The starting design was a 74-residue minibinder set against a GIY-YIG nuclease family protein from Eubacteriales, or possibly one domain of it.

Starting design: SNEEEAEERAKELGWVRGTFEVSSKVLKLILRELAGEPVHIRLQPVDSKAKRWVLVIYAKRKNIERVRRIIEQN

Target: MAYIYKIVNKINNKVYIGQTTDTVEKRFQEHIAESLRNRSKNRPLYKAFLKYGIENFYIEAIETLPADTATLQQREIFWIAFYKSFCGDSDS

Predicted starting complex, target first:
């Protein structure tokens, strides 16, 4: 199974949409670790982690679906448009 | 807000909310125990070290009790 998730900045309510075939906990930990790497600091989510502190963010799975690439991509695009988030970390 | 939407969804399903602070180890046990159960989960790190987590879970009461038992046993 796969998940579409949102990461939410509780300070400004900005939403970042992504997908994963792992748990959302594992995906969030991967983002946290990556945000500390020098070459990734300019990505919008990781800049927000550094600016606001990760303790002000939460992750939620918003949809569960089969791990089908085309379906995952379509659903991720839908949720990005729904939340108007263009800064989400999407690995297709 | 996103929090209000989750609360309204839970009320429609007859689910209850549990809020817990747990270690990453205990969190993995909870997620394994509830695999395949209809639940809604939100996770937030307690601090920048991300070794402890605030778990907010919406589920049927029986599944909230299962979470409590895991926490008590660990």
């Amino acid at each position: 199974m796969a998940y579409i998730y949102k990461i939410v900045n509780k300070i400004n309510n900005k939403v970042y949409i992504g997908q994963t075939t792992d748990t959302v906990e594992k995906r969030f930990q991967e983002h946290i670790a990556e945000s500390l790497r020098n070459r990734s600091k300019n990505r919008p989510l990781y800049k927000a982690f550094l600016k606001y502190g990760i303790e002000n963010f939460y992750i939620e799975a918003i949809e569960t679906l089969p791990a089908d690439t085309a379906t995952l991509q379509q659903r991720e695009i839908f949720w990005i448009a729904f939340y108007k988030s263009f800064c989400g970390d999407s690995d297709s | 807000s996103n929090e209000e939407e989750a609360e309204e969804r839970a009320k429609e399903l007859g689910w209850v909310r549990g809020t817990f602070e747990v270690s990453s180890k205990v969190l993995k046990l909870i997620l394994r125990e509830l695999a395949g159960e209809p639940v809604h989960i939100r996770l937030q790190p307690v601090d920048s070290k991300a070794k402890r987590w605030v778990l907010v879970i919406y589920a049927k009461r029986k599944n909230i009790e299962r979470v409590r038992r895991i926490i008590e046993q660990n």

The structures and the effect of every change were computed, not measured.

The binder's second strand lay along a target strand, with a backbone hydrogen bond from Leu43 to the target's Ile59. Along that stretch, His40 hydrogen bonded to target Glu60, Arg42 rested on target Tyr58 and Glu60, and Gln44 lay against the same tyrosine while bonding to the backbone of target Glu55. Pro45 met the target's Phe28 and Ile54. Trp53, on the third strand, covered Phe28 and Gln29 of a target helix, whose Glu25 touched the binder's Leu27 and Leu43. From the first helix, Asn2 hydrogen bonded to target Lys6.

The first mutant changed serine 24 to glutamine, isoleucine 41 to alanine and proline 45 to arginine, and its predicted affinity fell sharply. It could not be placed reliably on the target. Ser24 and Ile41 had made only glancing contact, so a charged side chain at Pro45's hydrophobic site was a plausible cause, though shrinking Ile41 might also have loosened the fold.

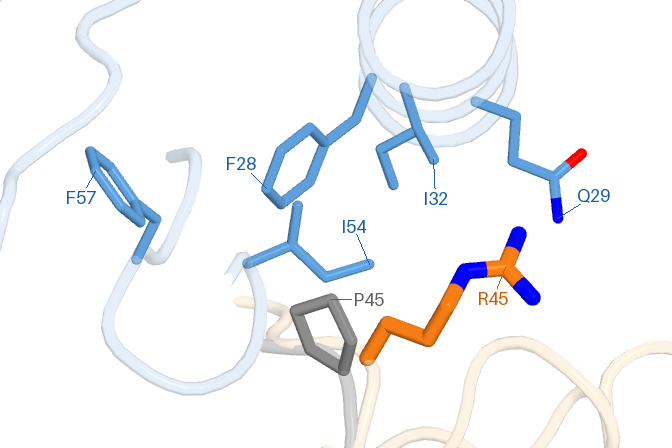
Proline 45 to arginine, overlaid on the earlier pose near target Phe28 and Ile54, with the old side chain gray, the new one orange and target residues blue. These views use one predicted model apiece and draw its polar contacts as dashes; the discussion ignores those that don't recur across predictions.

The mutant with leucine 31 to methionine and serine 48 to arginine showed better predicted binding. In the second helix, Leu31 had only grazed target Glu25, whereas the flexible methionine settled against both Thr23 and Glu25. Loop residue Ser48 had hardly reached the target, but arginine formed a salt bridge with its Glu55. Salt bridges also appeared from binder Lys28 to target Glu25 and from binder Arg42 to target Glu60, and Trp53 picked up target Ile32. Either change could have been responsible, and both went forward in what became the current lead.

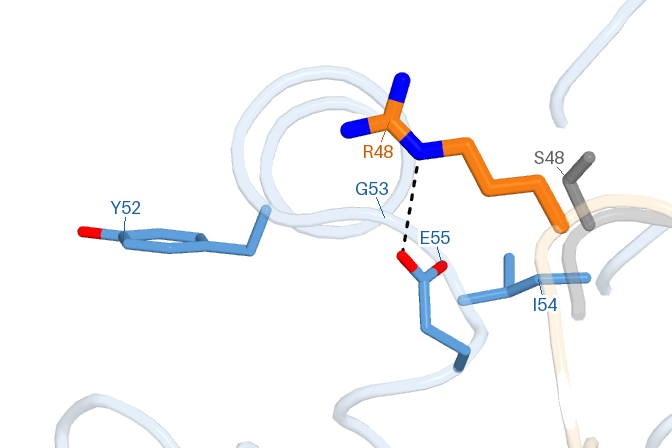
Serine 48 to arginine, beside target Ile54 and Glu55.

With arginine 42 to histidine, proline 45 to arginine and valine 46 to aspartate, the computed affinity trailed far behind the current lead's. No dependable binding arrangement emerged. Histidine is short and mostly neutral, so it probably gave up the salt bridge to target Glu60, while position 45 again brought a charge to a hydrophobic patch.

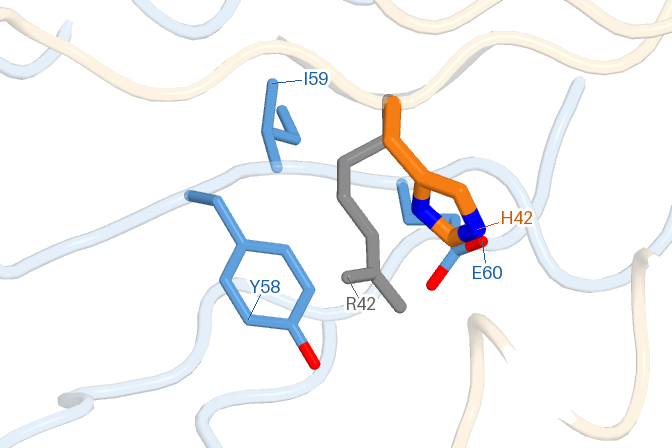
Arginine 42 to histidine, overlaid on the earlier pose near target Tyr58, Ile59 and Glu60.

When the binder carried glutamine 44 to glutamate and arginine 48 to alanine, its predicted affinity dropped steeply. Glu44 stayed on target Tyr58 and gained a salt bridge with target Lys10, but lost the hydrogen bond to the target backbone at Glu55, perhaps because a carboxylate has no hydrogen to donate. The salt bridges from binder positions 48 and 28 also disappeared. The new charge pair apparently could not cover those losses.

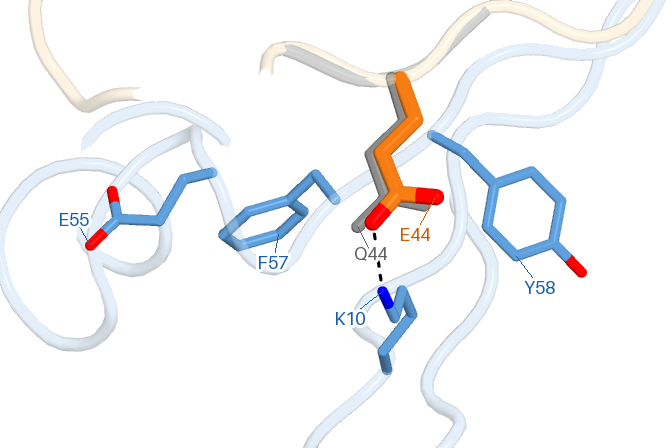
Glutamine 44 to glutamate, among target Lys10, Glu55 and Tyr58.

Changing leucine 27 to isoleucine and glutamine 44 to lysine gave much poorer modelled binding. Both new residues kept their predecessors' contacts, so those did not explain it. Elsewhere, binder Met31, His40 and Leu43 lost packing against target Glu25, Glu60 and Ile59, respectively, while other contacts formed, including a hydrogen bond from Ser24 to target Gln29. The binder may have shifted into a less snug fit.

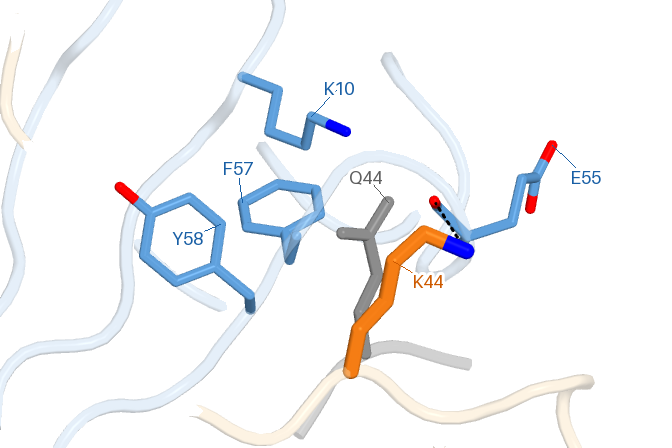
Glutamine 44 to lysine, among target Lys10, Glu55 and Tyr58.

The affinity expected from histidine 40 to tyrosine, arginine 42 to leucine and proline 45 to histidine was far below the current lead's. The binder's position became uncertain. His40 and Arg42 had both made polar contacts with target Glu60, and more hydrophobic replacements probably served that carboxylate badly, although losing Pro45 could have mattered as much.

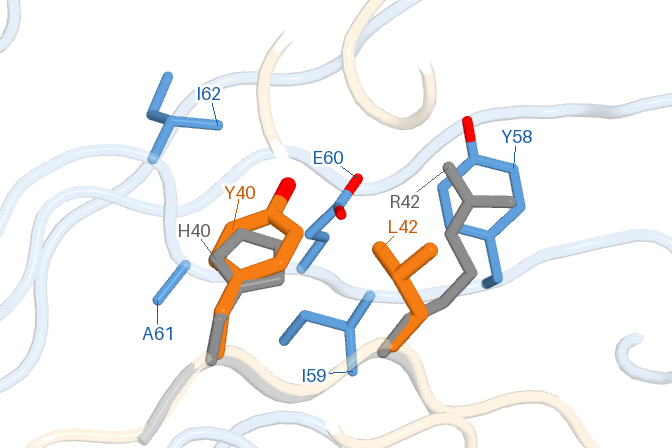
Histidine 40 to tyrosine and arginine 42 to leucine, overlaid on the earlier pose along target Tyr58 to Ile62.

With lysine 28 to tyrosine and arginine 42 to tryptophan, predicted affinity fell a long way, and no well-defined complex resulted. The old residues had paired with target Glu25 and Glu60. Neutral aromatic rings cannot form those salt bridges, and their bulk may have been hard to accommodate.

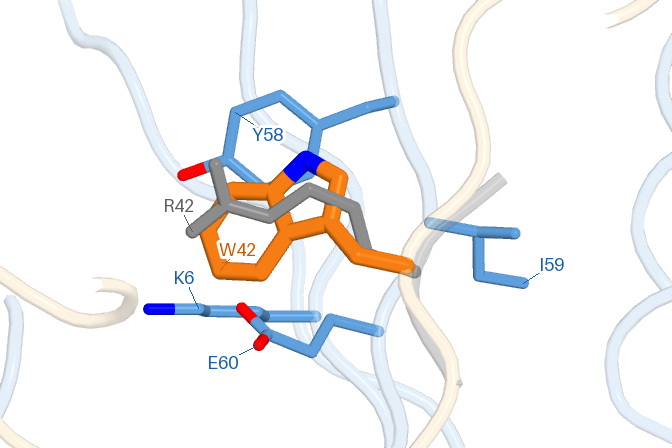
Arginine 42 to tryptophan, overlaid on the earlier pose near target Lys6, Tyr58 and Glu60.

The mutant combining asparagine 2 to aspartate, glutamine 44 to glutamate and arginine 48 to alanine showed far poorer predicted binding. The last two changes had already fared badly together, and now even the binder's placement was unclear. Aspartate could in principle pair with target Lys6, but each change made the binder more negative against a surface rich in glutamates.

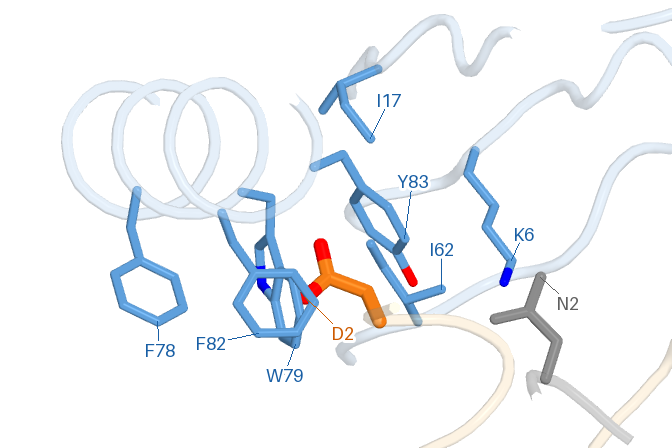
Asparagine 2 to aspartate, overlaid on the earlier pose with target Lys6, Phe82 and Tyr83.

For arginine 42 to histidine with glutamine 44 to serine, computed affinity lagged far behind the current lead's. There was no trustworthy structure to inspect. Both original side chains had lain on target Tyr58 while reaching a polar partner, and the shorter ones probably could not do both jobs.

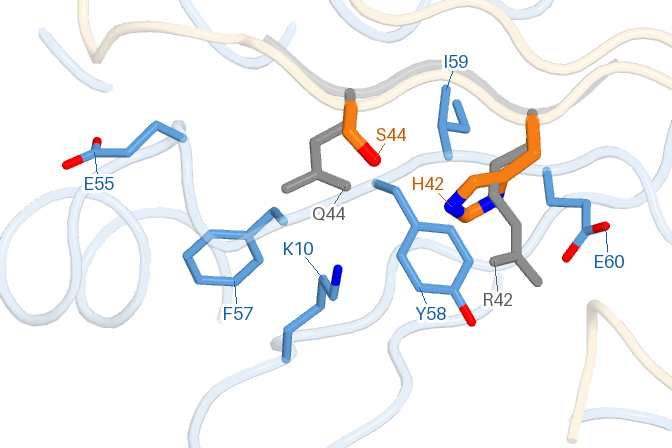
Arginine 42 to histidine and glutamine 44 to serine, overlaid on the earlier pose near target Glu55, Tyr58 and Glu60.

When the binder took asparagine 2 to isoleucine and tryptophan 53 to methionine, its predicted affinity fell. Ile2 lost the hydrogen bond to target Lys6. Where tryptophan's broad ring had spanned target Phe28, Gln29 and Ile32, methionine held only Phe28, and the binder's Lys28 also lost its salt bridge. New contacts from Ala50 to target Ile32 and from Pro45 to target Glu55 seemed too little to compensate.

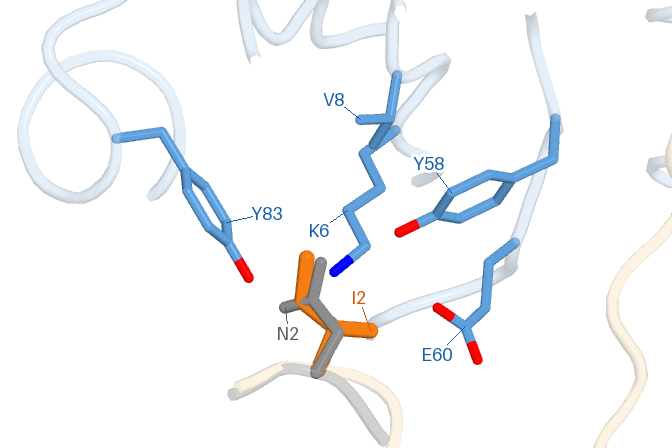
Asparagine 2 to isoleucine, near target Lys6, Glu60 and Tyr83.

Arginine 42 to isoleucine, arginine 48 to valine and tryptophan 53 to glutamine together gave much weaker modelled binding, with no settled orientation. The chemistry looked mismatched throughout: hydrophobic side chains replaced the partners of target Glu60 and Glu55, while a polar one replaced the ring covering target Phe28 and Ile32.

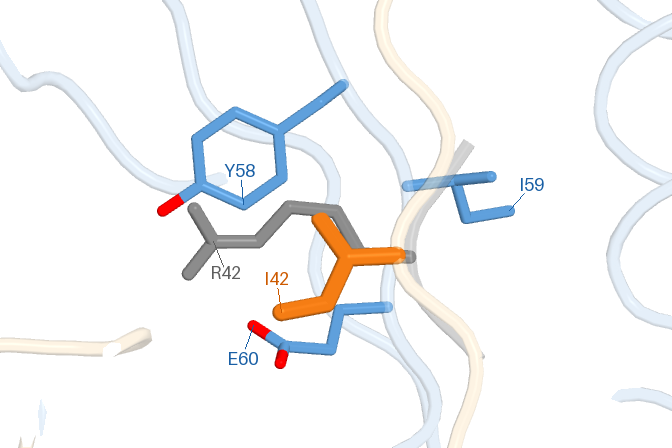
Arginine 42 to isoleucine, overlaid on the earlier pose near target Tyr58 and Glu60.

The predicted affinity with methionine 31 to leucine and glutamine 44 to valine fell far short of the current lead's. The restored leucine kept target Thr23 but no longer packed against Glu25. Valine still touched target Tyr58, yet its side chain could not hydrogen bond to the target backbone, and binder Lys28 and Arg48 both lost their salt bridges. Packing alone may not have been enough at position 44.

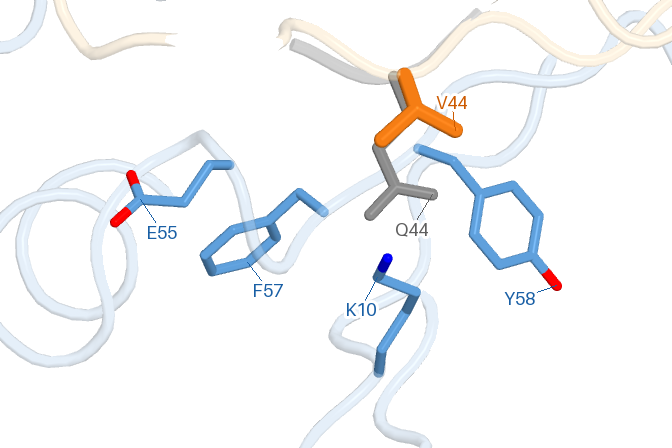
Glutamine 44 to valine, near target Glu55, Phe57 and Tyr58.

With serine 24 to phenylalanine and arginine 42 to tyrosine, expected affinity dropped heavily, and the binder found no clear seat. Tyrosine lacked the charge to pair with target Glu60, and phenylalanine may have crowded the target helix where the small serine had just brushed its Gln29.

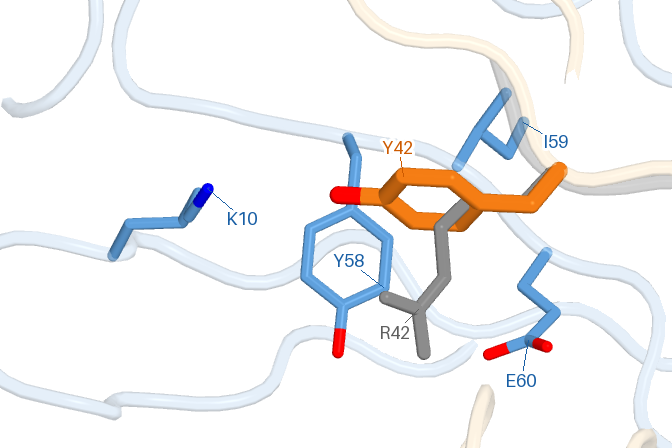
Arginine 42 to tyrosine, overlaid on the earlier pose near target Lys10, Tyr58 and Glu60.

The mutant with asparagine 2 to serine, isoleucine 41 to valine and valine 46 to alanine showed stronger predicted binding. Serine's small hydroxyl, able to both donate and accept, kept the hydrogen bond to target Lys6 and added one to Glu60. Val41 and Ala46 stayed at the fringe of the interface. Binder Ser24 gained a hydrogen bond to target Gln29, while Lys28 lost its salt bridge and Arg48 its packing against target Glu55. Ser2 offered the most visible explanation, but it was not tested alone. This became the current lead, with all three changes carried forward.

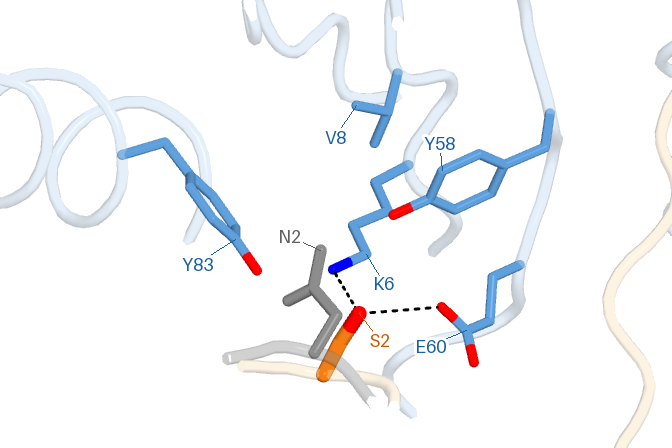
Asparagine 2 to serine, near target Lys6, Tyr58 and Glu60.

The affinity computed for lysine 28 to aspartate and arginine 42 to glutamate trailed the new lead's by a wide margin. No convincing complex was obtained. Repulsion was the natural reading, since these charge reversals would put acids opposite target Glu25 and Glu60.

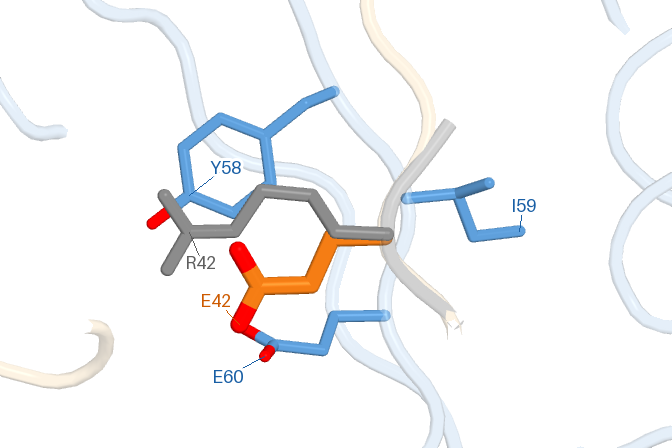
Arginine 42 to glutamate, overlaid on the earlier pose near target Tyr58 and Glu60.

When the binder carried valine 41 to threonine, arginine 42 to lysine and aspartate 47 to glutamate, predicted affinity fell sharply. Positions 41 and 47 made only faint contact before and after. Lys42 stayed on target Tyr58 but lost both the packing and the salt bridge with Glu60. That suggested arginine's reach and flat guanidinium group mattered beyond its charge, though a more polar residue at 41 could also have hurt.

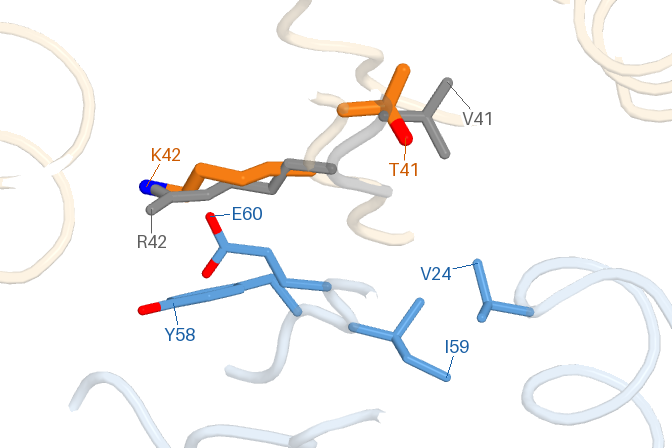
Arginine 42 to lysine and valine 41 to threonine, with target Val24, Tyr58, Ile59 and Glu60.

Serine 2 to glutamate with methionine 31 to phenylalanine gave poorer predicted binding. Phenylalanine kept methionine's contacts with target Thr23 and Glu25. Glu2 made a salt bridge to target Lys6 but sat close to target Glu60, probably trading a hydrogen bond for repulsion. Binder Ser24 also lost its bond to target Gln29, although Arg48 regained its packing against target Glu55.

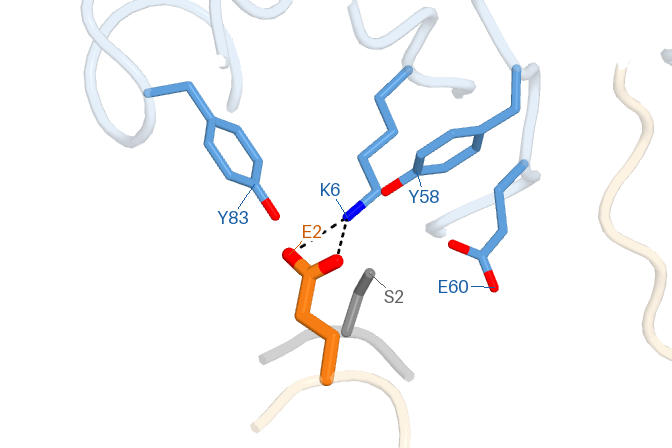
Serine 2 to glutamate, near target Lys6 and Glu60.

With methionine 31 to alanine, alanine 46 to leucine and lysine 51 to aspartate, modelled affinity was far lower than the current lead's, and the docking was unresolved. Alanine was probably too short to cover target Thr23 and Glu25. The two loop positions had made little or no contact, but could have acted through loop shape or overall charge.

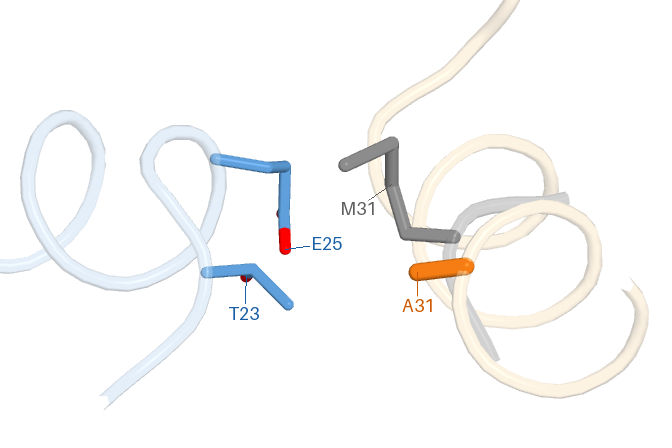
Methionine 31 to alanine, overlaid on the earlier pose near target Thr23 and Glu25.

Given arginine 42 to glutamine and leucine 43 to tyrosine, the binder lost much of its predicted affinity and could not be positioned with any certainty. Glutamine removed the charge facing target Glu60. Leu43 had fitted against target Glu25 and Ile59, and a larger ring there may have pushed the paired strands apart.

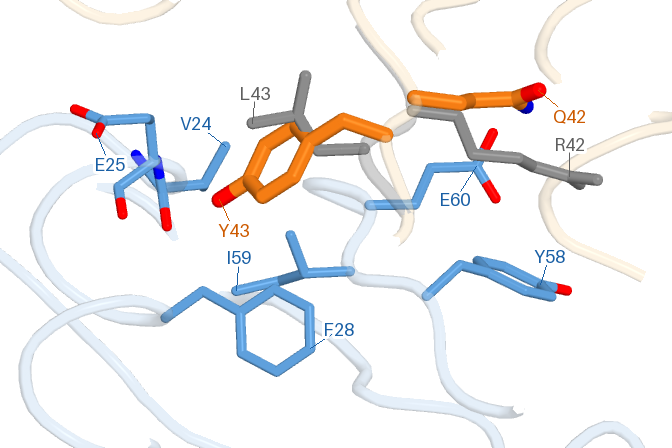
Leucine 43 to tyrosine and arginine 42 to glutamine, overlaid on the earlier pose near target Glu25, Phe28, Ile59 and Glu60.

The best design overall therefore combined asparagine 2 to serine, leucine 31 to methionine, isoleucine 41 to valine, valine 46 to alanine and serine 48 to arginine. It was predicted to bind far better than the starting design, through a confidently modelled interface.

Final design: SSEEEAEERAKELGWVRGTFEVSSKVLKLIMRELAGEPVHVRLQPADRKAKRWVLVIYAKRKNIERVRRIIEQN

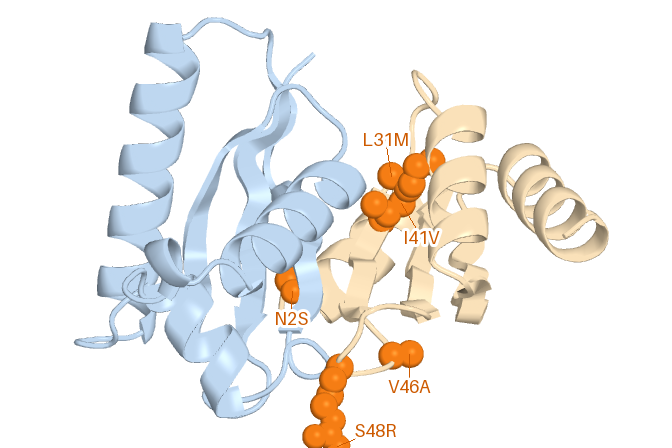
The final complex, with the target pale blue, the binder pale orange and side chains that differ from the start as orange spheres.

For this target, the predictions favored keeping the binder's central strand intact: His40 and Arg42 on target Glu60, Leu43 paired with target Ile59, and Gln44 lying on target Tyr58 while bonding to the Glu55 backbone. Every mutant that replaced Arg42, Gln44 or Pro45 did far worse, although changes always came in groups, so each residue's share remained an inference. Around target Phe28, the preference was for hydrophobic cover from the compact Pro45 and the broad Trp53.

The predicted gains came around that core, with a small hydrogen-bonding residue at binder position 2, methionine at 31 and arginine at 48, though Arg48 was not among the final design's firm contacts. Ser24 and Leu27 completed the fit against the target helix. The predictions went against acids near the target's glutamates, even when they gained a lysine partner, and against bulky replacements at binder positions 24, 43 and 45 or trimmed side chains at 31 and 53.